# A nanobody at the strand surface of a MoaD/ThiS family protein

The starting design was a nanobody (VHH) modelled against a MoaD/ThiS family protein from Betaproteobacteria. It lay across the target's strands and adjoining loops, touching them with all three complementarity-determining regions (CDRs) and part of its framework.

Target sequence: MTINVRMILQPPLDSLANNSEYEQEIGNNCTVYGALRDICESYPRLREQLFQGEGLSPFIHIFLNGDLIPSERCKDKHLAEQDELCLLTAIRGG

Starting nanobody sequence: QVQLVESGGGLVQAGGSLRLSCTASGRSIDDLLVAWFRQAPGKEREFLATVYGSTGATYYMDSVKGRFTISRDKGKNTVYLQMDSLKPEDTAVYYCTAVEADKSEWSYWGQGTQVTVSS

A model of the two together, with the target as the first chain:
Amino acid sequence: MTINVRMILQPPLDSLANNSEYEQEIGNNCTVYGALRDICESYPRLREQLFQGEGLSPFIHIFLNGDLIPSERCKDKHLAEQDELCLLTAIRGG
Amino acid sequence: QVQLVESGGGLVQAGGSLRLSCTASGRSIDDLLVAWFRQAPGKEREFLATVYGSTGATYYMDSVKGRFTISRDKGKNTVYLQMDSLKPEDTAVYYCTAVEADKSEWSYWGQGTQVTVSS
């Protein structure tokens, strides 16, 4: 069983993937962390910005339906149908 | 230690406009992610929009996108919320909040400014 989640990548993160906004189909028990890992499988440069090893970068802010999610909660926060996940970074490109 | 002071609230008729200001002290907004929330009586606080002071990158909830604009003035260390096409449903106390760019929990809150939209 899968659900659809809307992903929003704010600049400069959008330039590291194919699109700034898209719908992602994921498993019905996927966490925020899992969804971020999944999107990064196709985008190595995006992965470099979002992760430091297996942990999320402290310079990435993650909003789930407008809620700022602490990085340490991302493995515990499950996604639901039509959730919106927005990623911003404090780091400029380059 | 960051202090935030909101201003610009008031009474306005439906269809009108209002600009809220959030002035930071103790730290440059270049080091902050700054956001606006609102809270109507009997409801939970609602996130509206955010901006990075450093990059100017923004994010808006769909409910206000196209009507509200968040912006910054680094010289005044101030973040603004321009609210256009106001509706009675926008009536609430509006709060400015901030977090350091390397932190992940809103840490600093203003005291709020009342916005009342009459029909």

Residues are numbered sequentially along each chain, without an antibody numbering scheme. Binder Leu33, Phe47, Thr50, Tyr59 and Trp106 gathered around target Phe63. CDR2 extended toward target Gln10 and Arg92, while CDR3 ran past target Phe59, His61 and Pro70.

All structures were predicted, and every effect came from comparing computed interface scores rather than from measurement. Each design was made from, and judged against, the best so far, called the reference. Edits were carried forward only when a design became the reference.

## The Phe63 patch and its borders

Design 1, p.Leu33Phe/p.Thr50Ile, changed two binder residues that rested on target Phe63, with Leu33 also meeting target His61. Predicted affinity fell sharply. The nanobody could not be placed reliably, so no new contacts could be assigned. Two larger side chains may have overfilled a close-fitting site.

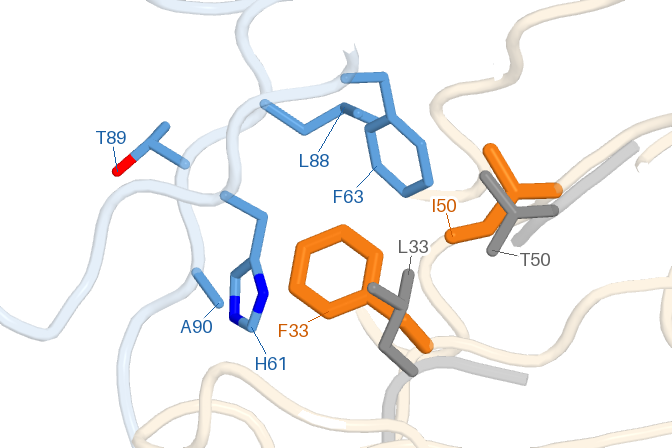
The p.Leu33Phe/p.Thr50Ile edits, with old side chains in gray, new ones in orange, and target residues, including His61 and Phe63, in blue. Only one of the repeated predictions is pictured each time, with dashes for its possible hydrogen bonds; the text follows the consensus of the predictions, so the two can differ.

Design 2 carried p.Thr58His/p.Glu100Lys. Binder Thr58 had made a backbone hydrogen bond to target Gln10, and Glu100 had only grazed target His61. The ranking hardly moved. His58 brushed target Gln10 and Leu88 without that bond, Lys100 remained marginal, and binder Thr55 left target Arg92. These peripheral contacts apparently contributed little.

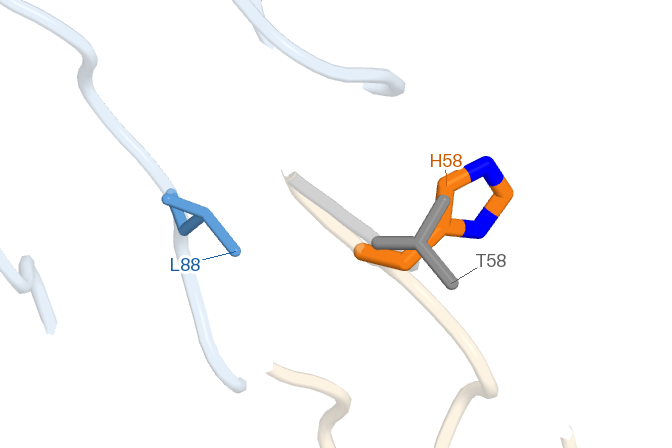
The p.Thr58His edit beside target Leu88.

In design 3, p.Ser54Trp/p.Tyr59Lys replaced a serine whose backbone bonded to target Arg92 and a tyrosine that covered target Phe63, Cys86 and Leu88 while hydrogen-bonding to Glu84. The pair was predicted to impair binding severely. No dependable binding arrangement emerged. Lysine would be a poor substitute for a ring on this largely nonpolar patch, although the design did not separate the two edits.

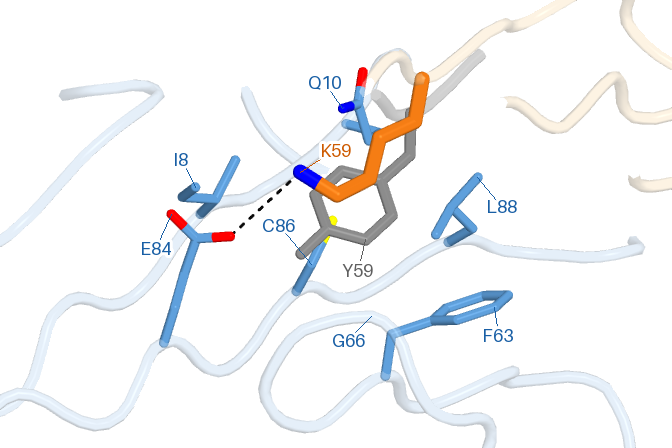
The p.Tyr59Lys edit among target Phe63, Glu84, Cys86 and Leu88.

Design 4, p.Thr55Ala/p.Ser104Gly, trimmed side chains lying against target Arg92 and Pro70, respectively. Predicted affinity was essentially unchanged. Ala55 had no consistent partner, Gly104 skimmed target Leu68, Ile69 and Pro70, and binder Ser54 lost its bond to target Arg92. Binder Leu33 gained contact with target Leu68, so the losses were probably minor or offset.

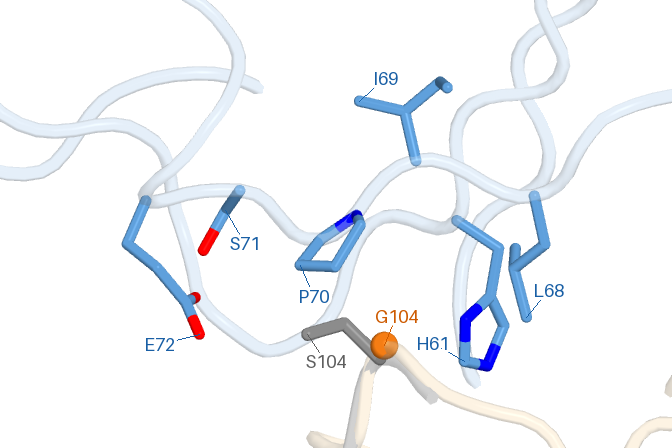
The p.Ser104Gly edit near target Leu68, Ile69 and Pro70.

## CDR3 and the neighbouring strand contacts

Design 5 introduced p.Ala101Tyr/p.Asp102Ser. Binder Ala101 had sat loosely among target Pro58, Phe59, His61 and Ala90, while Asp102 had leaned on target Phe59. This design ranked lower. Tyr101 reached target Ala90, but Ser102 kept only a glancing contact with target Pro58. Losing the Phe59 contact may have outweighed the gain, or the tyrosine may have fitted awkwardly.

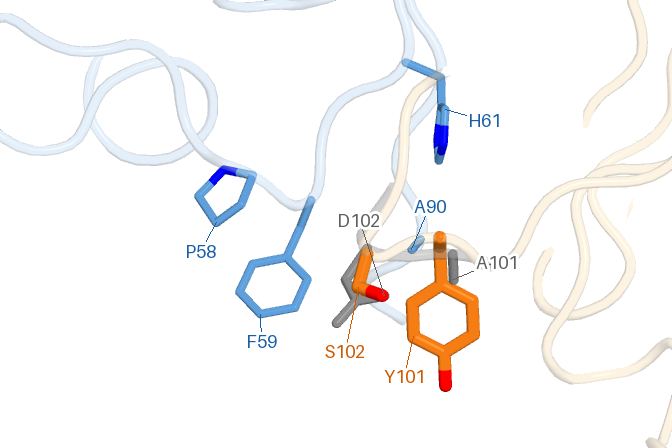
The p.Ala101Tyr/p.Asp102Ser edits with target Pro58, Phe59, His61 and Ala90.

Design 6, p.Tyr59Phe/p.Asp102Tyr, removed the hydroxyl that bonded to target Glu84 and enlarged the residue resting on target Phe59. It was inferior by the score. The binder's new phenylalanine still covered target Phe63, Cys86 and Leu88 but no longer engaged Glu84. Tyr102 scarcely reached target Pro58, and binder Ser54 lost its bond to target Arg92. Each edit gave up a contact, so either could have been responsible.

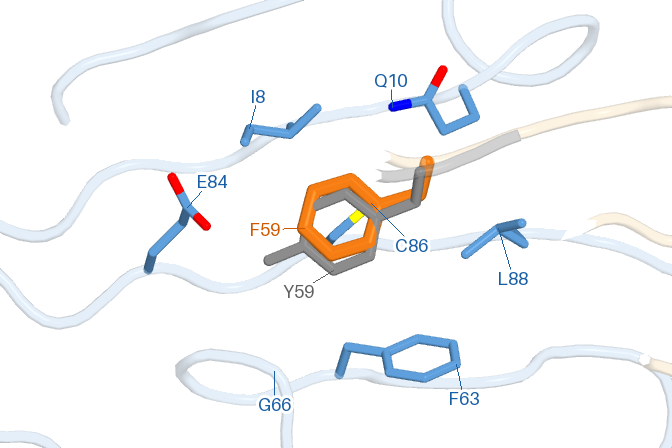
The p.Tyr59Phe edit facing target Phe63, Glu84, Cys86 and Leu88.

In design 7, p.Leu33Val/p.Ser104Phe shortened the leucine on target His61 and Phe63 and put a ring in place of the serine on target Pro70. Predicted affinity fell steeply. Phe104 spread over target Pro58, His61 and Pro70, whereas Val33 lost Phe63 and hardly reached His61. Added packing at the edge seemingly could not replace packing at the centre, though the ring might itself have been unfavorable.

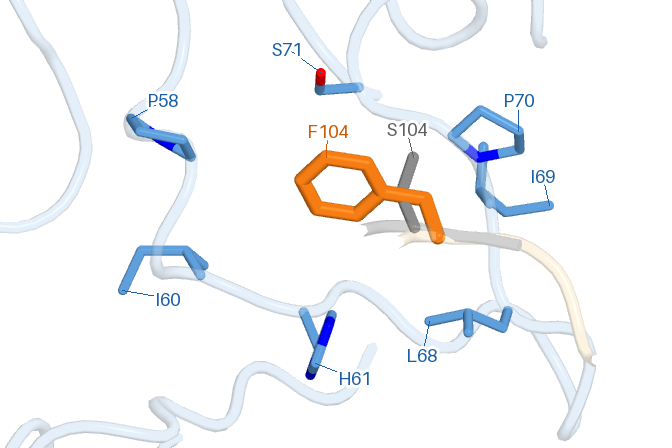
The p.Ser104Phe edit beside target Pro58, His61 and Pro70.

Design 8, p.Leu33Tyr/p.Thr55Lys, altered the same leucine on target His61 and Phe63, together with the threonine against target Arg92. It ranked far below the reference. Its position on the target was too uncertain for contacts to be read. Crowding by tyrosine and repulsion between lysine and arginine were both plausible causes.

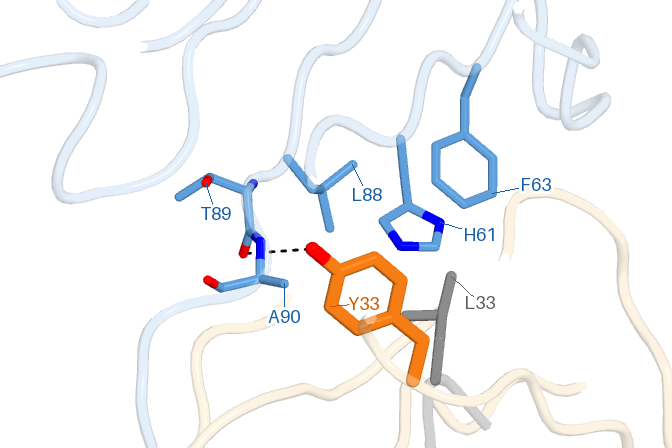
The p.Leu33Tyr edit near target His61, Phe63 and Leu88.

Design 9 combined p.Tyr59Asn/p.Asp102Lys, exchanging the ring over target Phe63, Glu84, Cys86 and Leu88 and the aspartate on target Phe59. These edits were predicted to impair binding greatly, and no trustworthy complex resulted. Asparagine was probably too small and polar to cover the tyrosine's patch, and the charge reversal in CDR3 may have added to the cost.

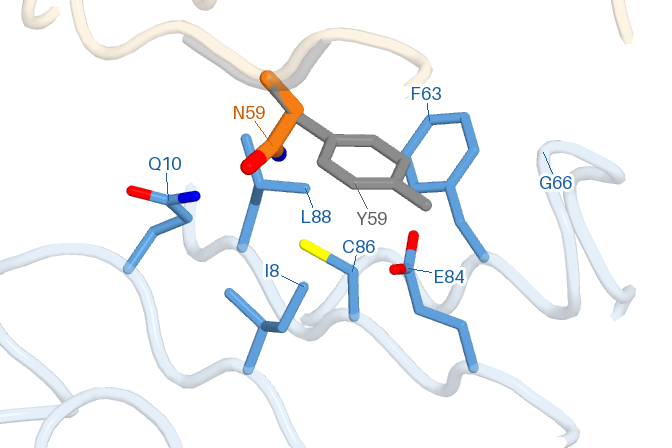
The p.Tyr59Asn edit, laid onto the reference's pose, with target Phe63, Glu84, Cys86 and Leu88.

## Around target Gln10, His61 and Ala90

Design 10 made the single edit p.Thr58Leu, where the binder backbone bonded to target Gln10. It ranked about level with the reference. Leu58 preserved that bond, although binder Ser54 lost its own to target Arg92. Since histidine had also been tolerated, side-chain identity seemed to matter little here.

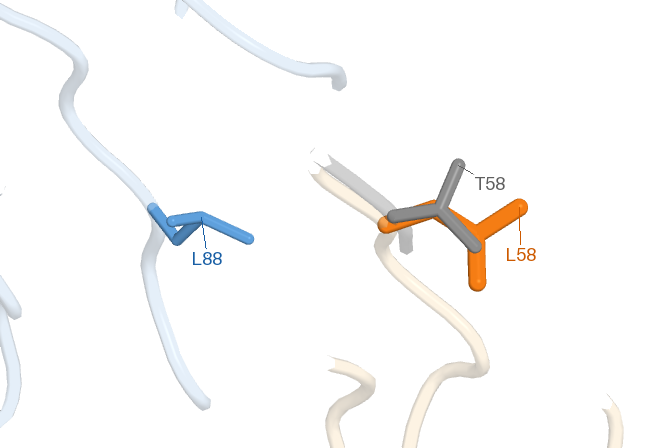
The p.Thr58Leu edit next to target Leu88.

Design 11, p.Ala101Ile, enlarged the alanine that lightly touched target Pro58, Phe59, His61 and Ala90. Predicted affinity rose, and this design became the reference. Ile101 settled against target Ala90, while binder Tyr52 and Ser104 gained hydrogen bonds to the target backbone at Thr89 and Ser71, respectively. The backbone bonds from binder Ser54 and Thr58 disappeared, as did the salt bridge from binder Asp62 to target Arg6. The gain belonged to this one edit, and probably arose because a branched nonpolar side chain filled spare room and reseated the neighbouring loops.

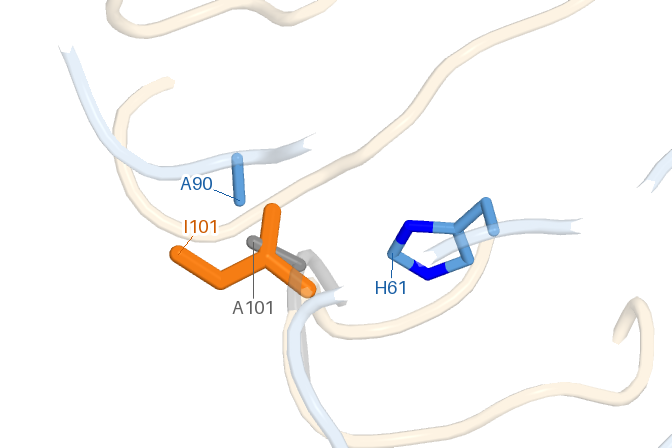
The p.Ala101Ile edit with target His61 and Ala90.

Design 12 added p.Leu33Phe/p.Ser54Thr to the new reference, in which Leu33 lay on target His61 and Phe63 and Ser54 just reached target Ala90. The result ranked lower. Phe33 kept both partners, and Thr54 grazed target Ala90 and Arg92. Binder Thr58 regained its bond to target Gln10, but Tyr52 lost its bonds to the target backbone at Thr89 and Ala90. The larger ring may have nudged that tyrosine aside.

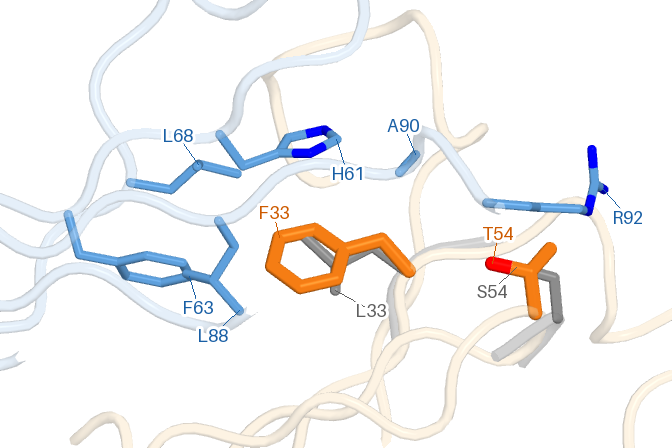
The p.Leu33Phe/p.Ser54Thr edits with target His61, Phe63, Ala90 and Arg92.

Design 13 carried p.Tyr52Val/p.Ile101Pro. Binder Tyr52 had packed against target Leu88 and both touched and hydrogen-bonded to His61, Thr89 and Ala90; Ile101 had also met Ala90. Predicted affinity stayed about the same. Val52 retained target Leu88 and Ala90, Pro101 brushed target Pro58, and CDR3 lost its packing on target Phe59 and bonds to His61 and Ser71. Compensation may have come from a new salt bridge between binder Asp30 and target Arg92, a bond from binder Ser54 to the target Ala90 backbone, and binder Leu33 meeting target Leu68.

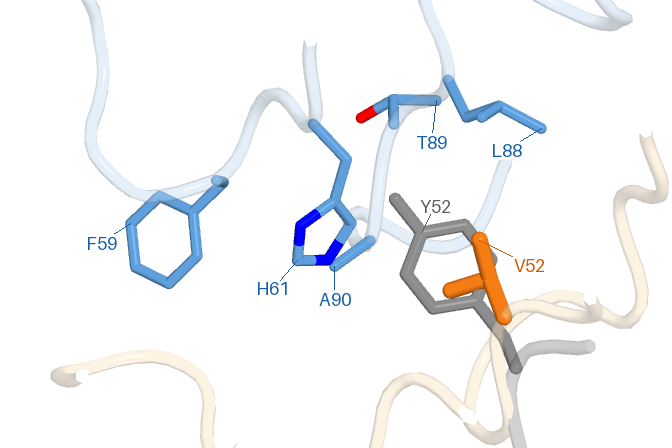
The p.Tyr52Val edit beside target His61, Leu88, Thr89 and Ala90.

In design 14, p.Ile101Tyr/p.Trp106Met replaced the isoleucine on target Ala90 and the tryptophan spanning target Phe63 and Leu68. It was far inferior by the score and yielded no reliable placement. Flexible methionine probably could not reproduce the broad indole surface, but Tyr101, also present in the lower-ranked design 5, may have shared the blame.

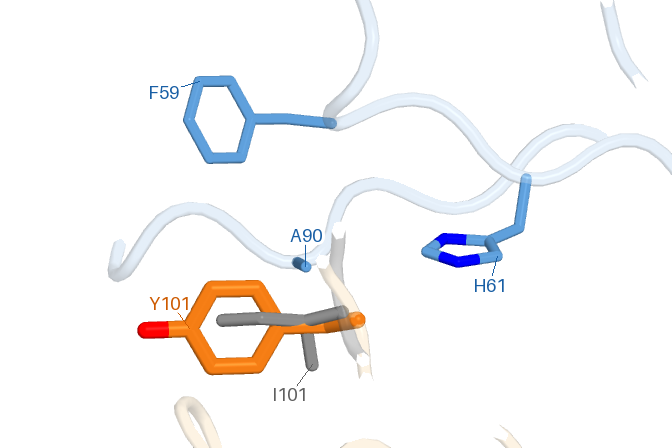
The p.Ile101Tyr edit near target Phe59, His61 and Ala90.

Design 15, p.Leu33Thr/p.Thr50Trp, made the residue on target His61 and Phe63 smaller and its neighbour on Phe63 much larger. A large fall in predicted affinity followed. The complex was too uncertain for contacts to explain it, but bulk apparently could not simply be moved from one of these positions to the other.

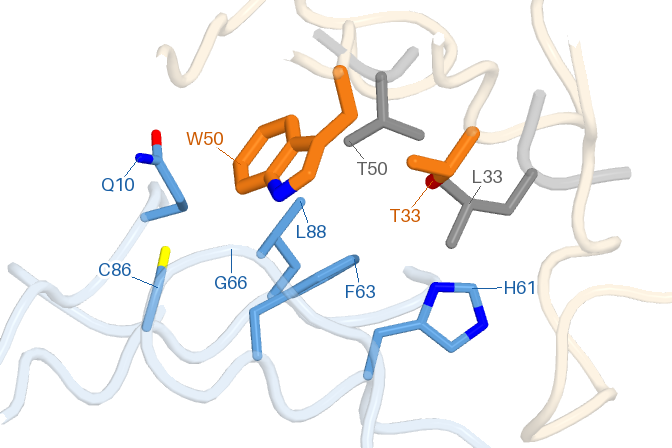
The p.Leu33Thr/p.Thr50Trp edits around target His61, Phe63 and Leu88.

## The loops bearing target Arg92, Pro11 and Phe59

Design 16 introduced p.Ser54Asp/p.Thr55Ser, where the serine skimmed target Ala90 and the threonine rested on target Arg92. The edits were predicted to improve binding, and both entered the reference. Asp54 formed a salt bridge and a backbone hydrogen bond with Arg92, while Ser55 maintained the packing. Binder Asp62 recovered its bridge to target Arg6, and Ile101 reached target Phe59. Charge pairing with Arg92 was a likely contributor, though neither edit was tested alone.

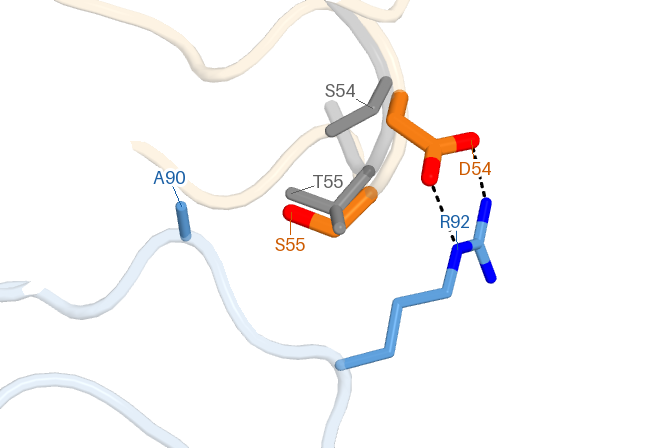
The p.Ser54Asp/p.Thr55Ser edits beside target Ala90 and Arg92.

Design 17, p.Asp54Trp/p.Ala57Ile, replaced that salt-bridging aspartate and an alanine that scarcely touched target Pro11. It ranked higher and became the reference. Trp54 lay against target Arg92, and Ile57 against target Gln10 and Pro11. Binder Thr58 regained its bond to Gln10, while Ile101 left target Phe59 and binder Lys65 approached the like-charged target Arg6. An indole can interact favorably with arginine, so it may have substituted for the salt bridge while isoleucine added buried surface. Their separate shares remained unknown.

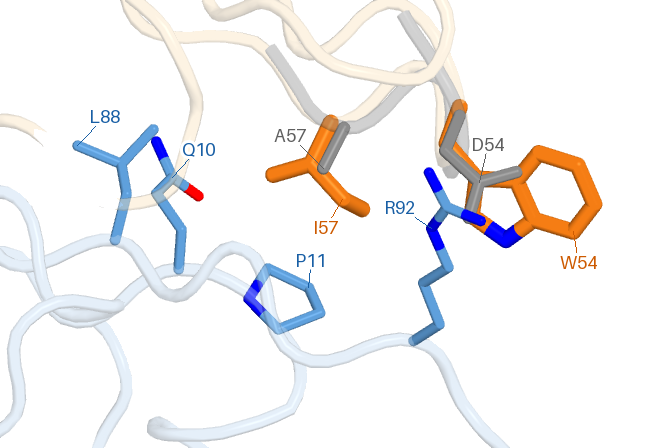
The p.Asp54Trp/p.Ala57Ile edits with target Gln10, Pro11 and Arg92.

Design 18, p.Ile101Ala/p.Asp102Lys, changed the CDR3 residues lying on target Ala90 and Phe59. Predicted affinity fell markedly. Ala101 made a backbone bond to target His61 but gave up the packing on Ala90, which binder Trp54 now touched. Lys102 still met Phe59. Binder Tyr59 lost target Leu88, and Ser104 lost its bond to target Ser71. Removing the isoleucine, reversing the charge, or both may have shifted the nanobody's seating.

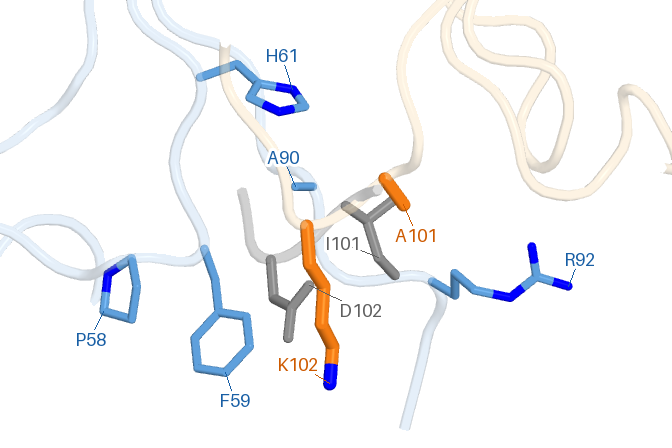
The p.Ile101Ala/p.Asp102Lys edits near target Phe59, His61 and Ala90.

## The interface as a whole

Design 17 was the best overall. It carried p.Ser54Trp/p.Thr55Ser/p.Ala57Ile/p.Ala101Ile relative to the starting design, ranked far above it, and had a confidently predicted interface.

Final nanobody sequence: QVQLVESGGGLVQAGGSLRLSCTASGRSIDDLLVAWFRQAPGKEREFLATVYGWSGITYYMDSVKGRFTISRDKGKNTVYLQMDSLKPEDTAVYYCTAVEIDKSEWSYWGQGTQVTVSS

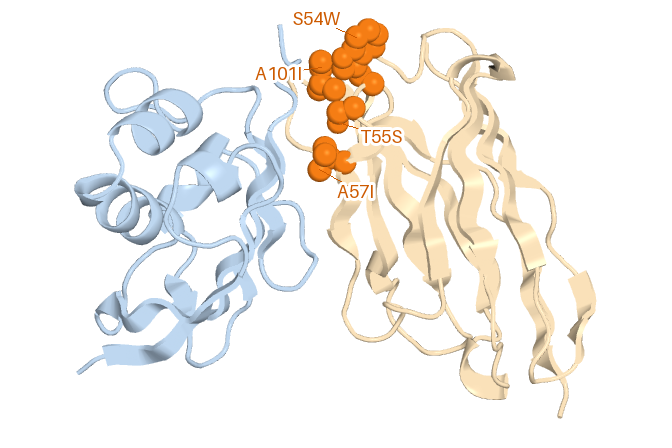
The whole final complex, with the target in pale blue, the binder in pale orange and side chains differing from the start as orange spheres.

The predictions favored preserving the cluster around target Phe63: a medium aliphatic Leu33, a compact Thr50, a broad aromatic Trp106, and Tyr59 with its hydroxyl toward target Glu84. Every design that changed one of these, or binder Asp102 beside target Phe59, ranked lower, although each also contained a second edit.

Predicted gains came from the surroundings: isoleucine at binder position 101 against target Ala90 and, within paired edits, isoleucine at 57 against target Gln10 and Pro11 and an acidic or aromatic residue at 54 against target Arg92. Binder position 58 tolerated varied side chains, and 55 and 104 tolerated small ones. The predictions thus favored filling loose space at the edges while avoiding resized central residues, loss of the ring at 59, tyrosine at 101 and lysine at 102.